User: A histidine on one helix of a Legionella HEPN domain-containing protein faces a tyrosine of a 64-residue minibinder. How do edits to this binder change the interface?

The target: MKNQKKGRGFHMDRRYLSPLELLGIATQHAYTADYMLQQIANGMYRGGETIAVFSPITSLMYVAFQLTFKAYCLHDHRPIKEYKNLMELVELNSHLGLSSNDIFLLKTLSRQQVFNKGVDYDLWENQQQLHVFCEEIISLYERVQSMMPLELQSDYQE

The starting binder: KLRRPKSKDLAQVVKELLKELLNNKISTKDAIKKLGEIYKEMNPDDGDDLATDIIKFFKIMIKD

Reply: That pair is target H29 and binder Y39. All structures and outcomes here are computed, not measured, with each effect coming from a comparison of predicted interfaces. Every edit is made on the template, the best design so far.

User: Does N43S reduce the binder's predicted affinity?

Reply: No, it leaves it about as is. This loop asparagine only grazes target M12 and R14, and serine only grazes R14 and H29, so there seems little to lose. The template stays.

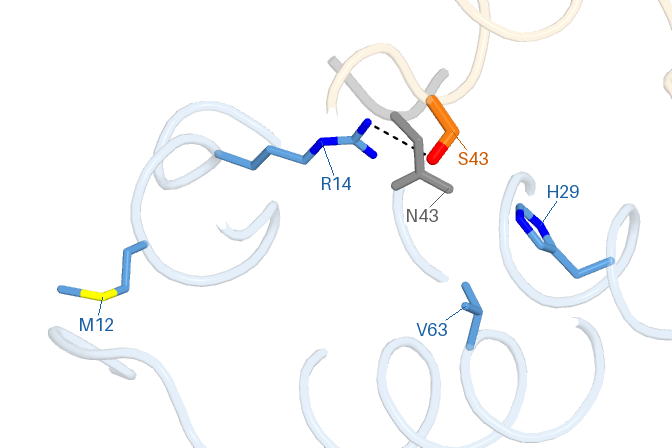
N43S near target M12, R14, H29 and V63, with the old side chain gray, the new one orange and target residues blue. Throughout, dashed lines are the polar contacts of just the one model drawn; some don't hold up in repeat predictions, and the text doesn't count them.

User: Does D45E leave the predicted affinity intact?

Reply: It actually increases, making this the template. The loop aspartate has no stable partner, while the longer glutamate just reaches target M12. Binder R3 also gains target M148 as binder R4 leaves target Y31. These small changes don't clearly explain the gain.

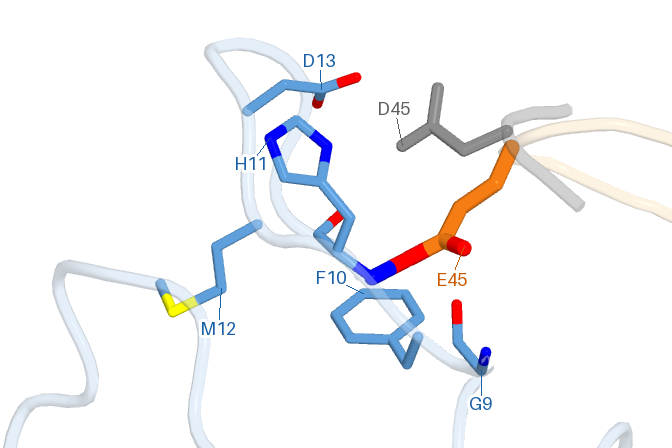
D45E beside target residues G9 to D13.

User: Is R3N/L21M predicted to bind better, worse or the same?

Reply: About the same, so neither edit is kept. Binder R3 lies against target Q145, M148, Q153 and Y156, whereas asparagine only brushes D155. Position 21, in the first helix, has no stable contact either way. The binder repositions and its L2 loses contacts, suggesting some tolerance in this N-terminal stretch.

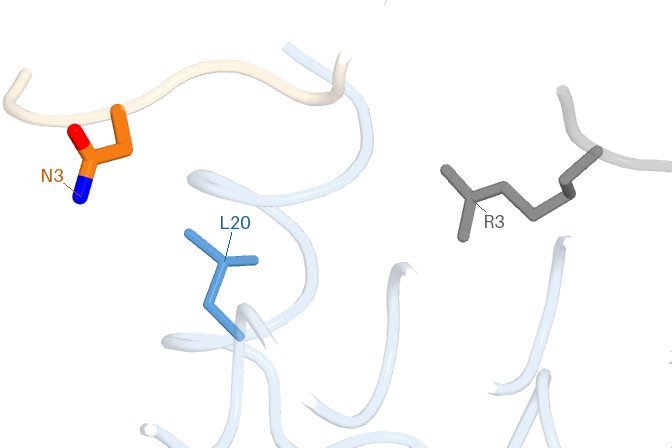
R3N near target L20, with the old binder superimposed on the new pose.

User: Does P44I/D53E lose or gain predicted affinity?

Reply: It gains, and becomes the template. In the loop, proline only skims target R15, while isoleucine rests against target F10. In the third helix, glutamate keeps aspartate's contact with target P56 and hydrogen-bonds to target S55 and S59, plausibly through its extra reach. Either edit could be responsible.

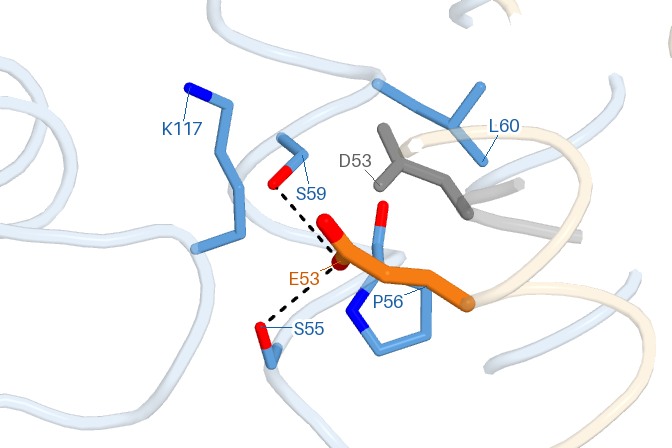
D53E with target S55, P56, S59, L60 and K117.

User: Evaluate K8I/E41D/K63Y: better predicted binder, worse or equivalent?

Reply: Roughly equivalent, and the template stands. Position 8 grazes target Q28 before and after, position 41 has no lasting partner, and position 63 loses a faint touch on target R46. All three look peripheral.

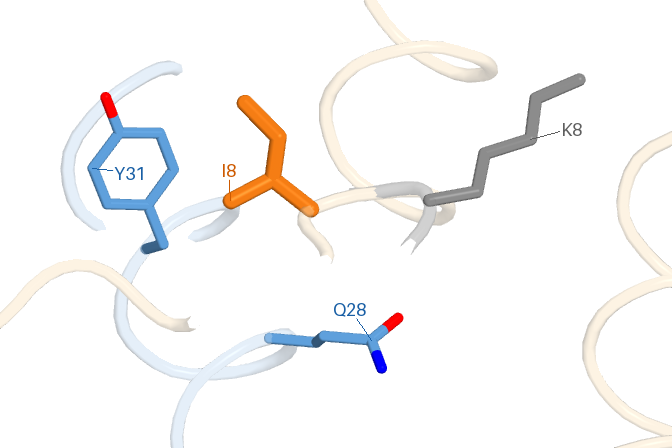
K8I near target Q28 and Y31, with the old binder overlaid on the new pose.

User: Does K1S/A11K/F57W reduce the modelled affinity?

Reply: No, it raises it, and all three carry forward. Binder S1 makes a backbone hydrogen bond to target E142, which lysine only brushed. In the first helix, alanine lies against target Y31, while lysine hydrogen-bonds to it and extends along T32 and Y35, with a backbone bond to T32.

In the third helix, tryptophan keeps phenylalanine's contacts with target M36, V53 and P56, trades I40 for Q39, and hydrogen-bonds to the V53 backbone. Its ring NH offers a donor that phenylalanine lacks, though the credit cannot be divided among the edits.

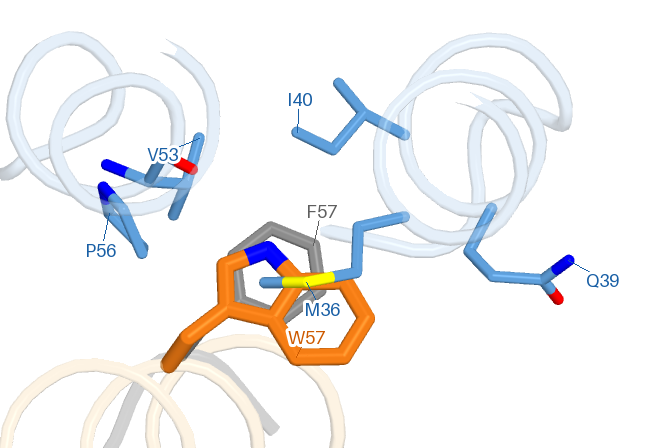
F57W among target M36, Q39, I40, V53 and P56.

User: Does N43G leave the expected affinity intact?

Reply: Yes, essentially, and the template is unchanged. Glycine gives up only a faint contact with target R14, while binder D64 gains a salt bridge to target R46. As with serine, the asparagine seems dispensable in this version of the loop.

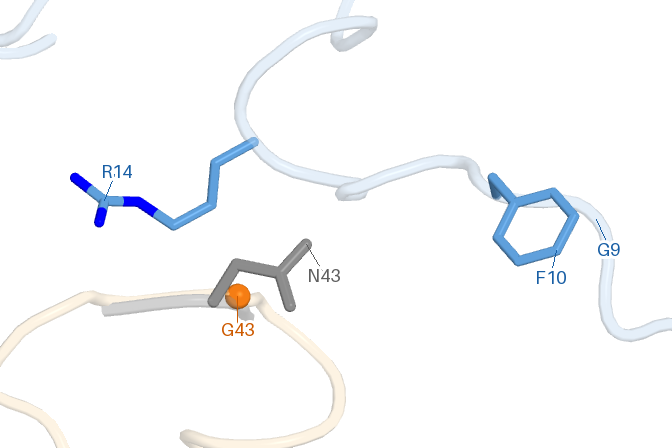
N43G near target G9, F10 and R14.

User: Is I44E/D46S better, worse or the same in the predictions?

Reply: Better, and it is the new template. Isoleucine by now only skims target I25, H29, V63 and L67, whereas glutamate forms a salt bridge with target R14. Position 46 has no stable partner before or after. The charge pair is the likelier cause, although this design doesn't isolate it.

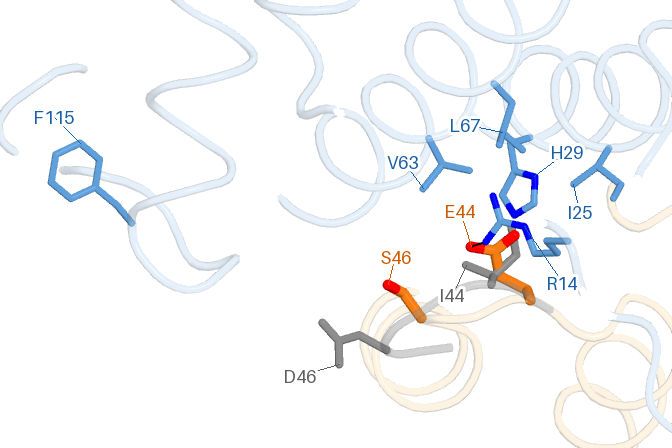
I44E/D46S with target R14, I25, H29, V63, L67 and F115.

User: Does S7Y/Y39L lose or gain modelled affinity?

Reply: It loses, so it is set aside. The new loop tyrosine reaches target I25, where serine had no partner. But Y39, in the binder's second helix, both leans on target H29 and hydrogen-bonds to it, and leucine, with no hydroxyl, hardly reaches it. The binder moves, and that lost pairing may be why.

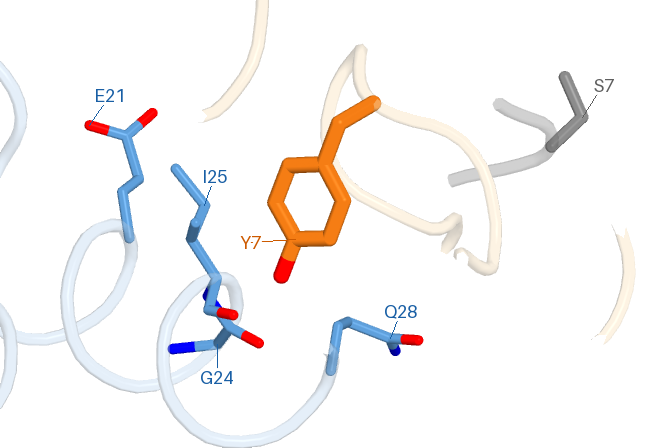
S7Y near target E21, G24, I25 and Q28, with the old binder superimposed on the new pose.

User: Evaluate Y39E/M42F: better, worse or equivalent as modelled?

Reply: A worse binder, and not kept. Glutamate can accept hydrogen bonds, yet makes no lasting contact with target H29. Further along that helix, methionine rests on target I25, while phenylalanine meets Q28 instead. The binder resettles, and its E53 loses the bond to target S55. Either edit may contribute.

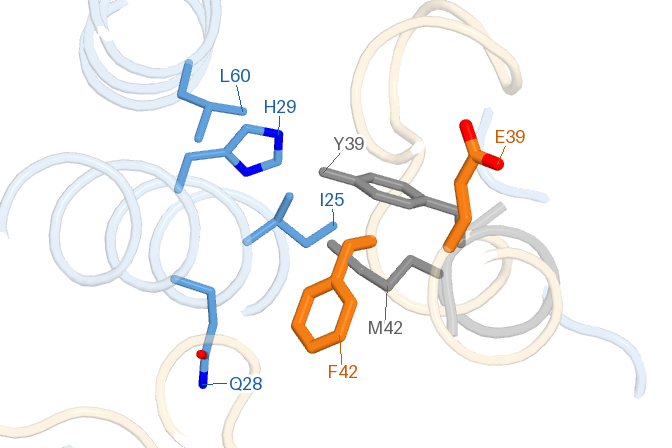
Y39E/M42F with target I25, Q28, H29 and L60.

User: Does Y39V reduce the predicted affinity?

Reply: Yes, sharply, so the tyrosine stays. Valine loses target H29 altogether, the binder shifts, and its L10 and K11 lose their backbone bonds to target Q28 and T32. This single edit shows that position 39 matters. Together with leucine and glutamate, it suggests that the histidine favors a long aromatic side chain with a polar tip.

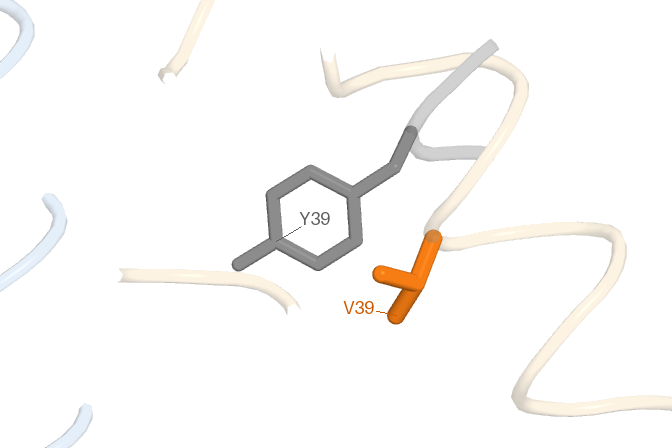
Y39V, with the old binder overlaid on the new pose and no target residue near enough to draw.

User: Does E44D/E53D leave the computed affinity intact?

Reply: No, it drops steeply, and both glutamates stay. Binder D44 hydrogen-bonds to target H29 instead of pairing with R14. Binder D53 still touches target P56 but bonds to S59 instead of S55. Each edit keeps the charge and removes one methylene, so reach appears to matter at one or both positions.

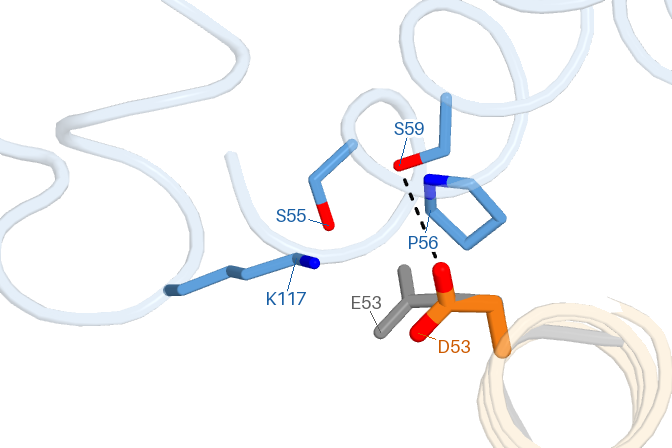
E53D with target S55, P56, S59 and K117.

User: Is E44K expected to bind better, worse or the same?

Reply: Far worse, and it is dropped. The salt bridge to target R14 disappears, and lysine finds no other partner. A positive charge may also be repelled by the arginine. With nothing else edited, this supports a real role for binder E44.

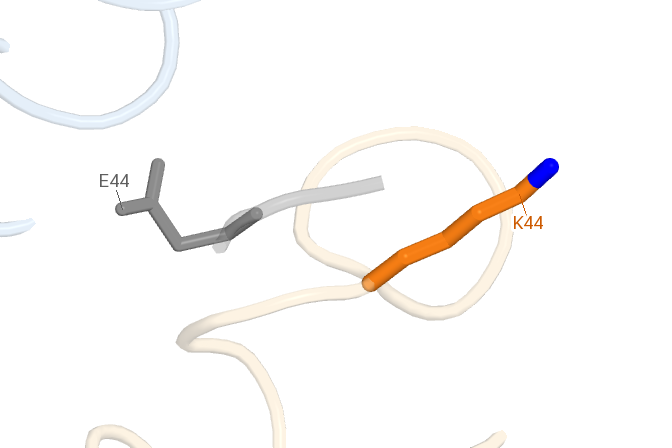
E44K, with the old binder superimposed on the new pose and no target residue within drawing range.

User: Does R3N by itself lose or gain predicted affinity?

Reply: Neither, to speak of, and the template holds. The binder's arginine lies against target Y156 and asparagine has no stable contact, so that interaction seems to add little.

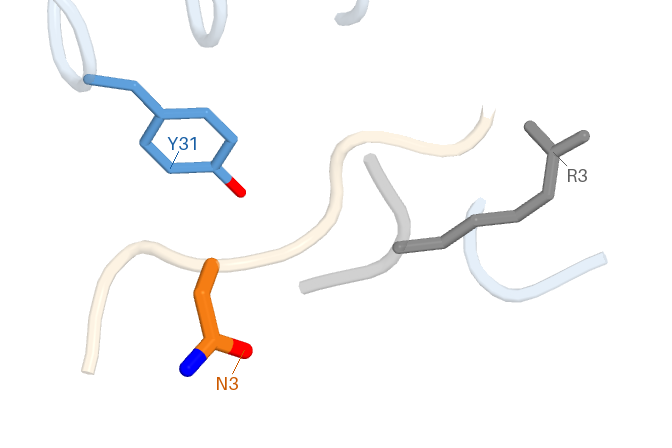
R3N near target Y31, with the old binder overlaid on the new pose.

User: Evaluate R3N/M42K/M61E: better, worse or equivalent in prediction?

Reply: A much worse binder, and discarded. No reliable placement emerges, so new contacts cannot be read. In the template, binder M42 covers target I25, and binder M61, late in the third helix, sits against target Q39, I40 and M44. Since R3N alone is tolerated, the likely trouble is charge at one or both of these largely hydrophobic spots.

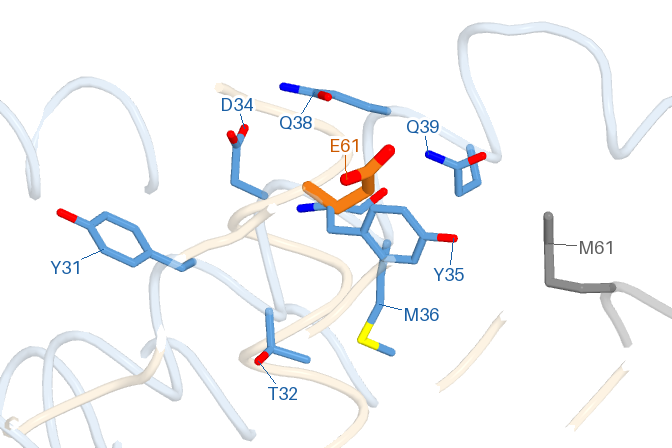
M61E laid onto the earlier design's pose, near target Y31, T32, D34, Y35, M36, Q38 and Q39.

User: Does L2T/M61Q reduce the expected affinity?

Reply: Yes, greatly, and again the binder's position is uncertain. The template stays. Binder L2 bonds to target Y31 through a backbone hydrogen bond, which threonine could in principle retain. Glutamine is about methionine's size but polar, and probably suits target I40 and M44 poorly. That points toward position 61 without clearing L2T.

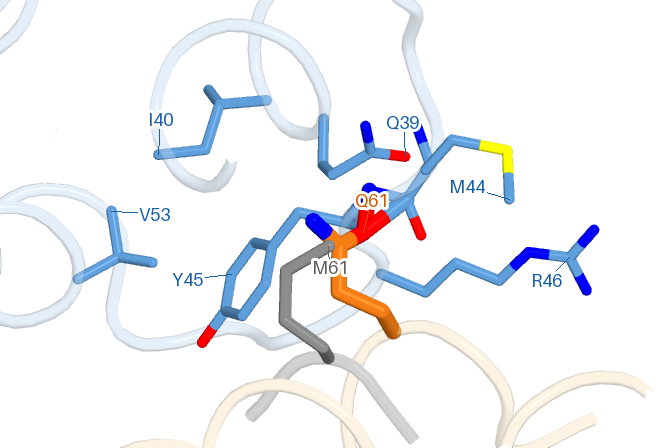
M61Q with target Q39, I40, M44, Y45, R46 and V53.

User: Does S1Y/N43V leave the modelled affinity intact?

Reply: No, it falls a long way, so neither is kept. Position 1 has no stable contact either way. In the current template, binder N43 rests on target M12 and hydrogen-bonds to its backbone, while valine sits against L17 and I25 instead. Serine and glycine are tolerated in earlier templates lacking that bond, so the cost may lie in losing it, or in a branched side chain straining the loop. S1Y cannot be ruled out.

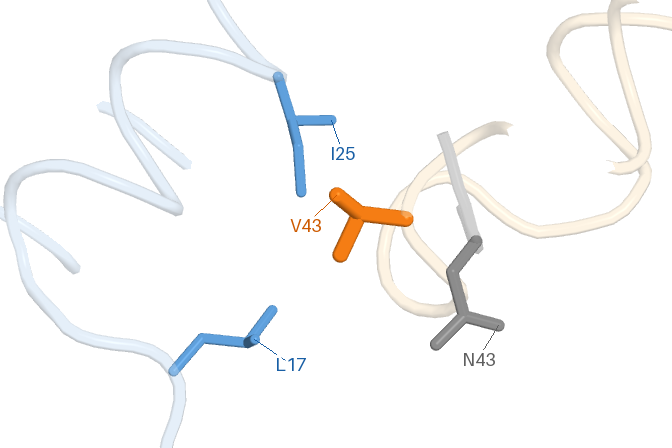
N43V near target L17 and I25, with the old binder superimposed on the new pose.

User: Is R3N/M42K predicted to be better, worse or the same?

Reply: Far worse, and the template remains. Asparagine gives up target Y156 and lysine gives up target I25. The binder shifts, and its K11 and V14 no longer nestle against target T32. Because R3N alone changes little, M42K is the probable cause, with a charged tip replacing a hydrophobic contact.

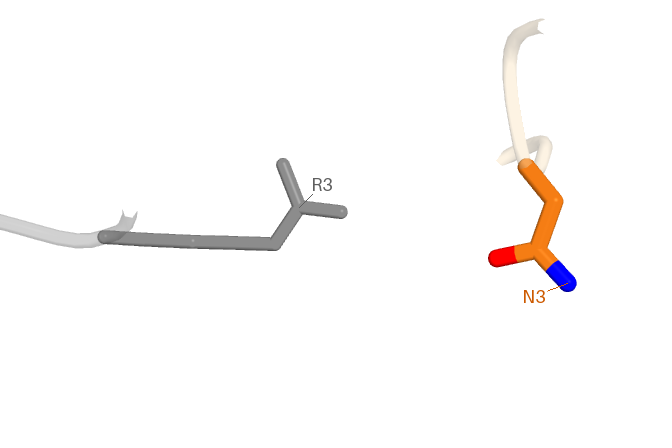
R3N, with the old binder overlaid on the new pose and no target residue close enough to show.

User: Which design is best overall, and what does this target want?

Reply: The best carries K1S/A11K/P44E/D45E/D46S/D53E/F57W. It is predicted to bind far better than the start, with a confidently modelled interface.

Its sequence: SLRRPKSKDLKQVVKELLKELLNNKISTKDAIKKLGEIYKEMNEESGDDLATEIIKWFKIMIKD

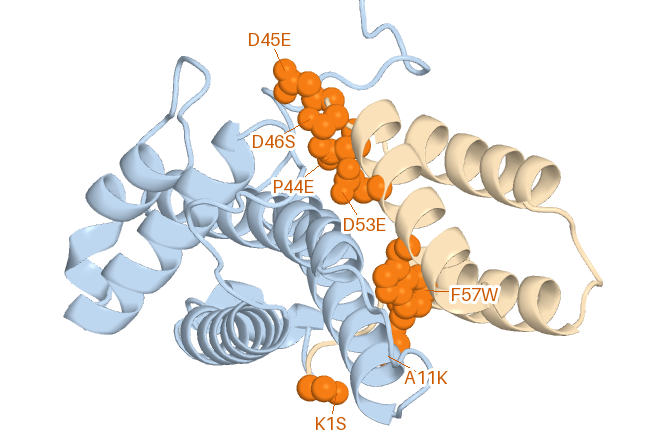
The final complex, with the target pale blue, the binder pale orange and side chains that differ from the start as orange spheres.

The predictions most clearly favor a tyrosine at binder position 39 against target H29, and a glutamate at 44 that reaches target R14. They also favor hydrophobic methionines at 42, over target I25, and at 61, against target I40 and M44, though that evidence comes from combined edits.

Also favored, with credit shared, are binder K11 along target Y31, T32 and Y35, binder E53 bonding to target S55, and binder W57 against target M36, V53 and P56. Binder N43 looks worth keeping once it bonds to target M12, while positions 3, 8, 21, 41 and 63 tolerate the edits tried.

The predictions argue against smaller, nonaromatic side chains at 39, a positive charge at 44, shortening the glutamates at 44 and 53 together, and charged or polar replacements for the two methionines.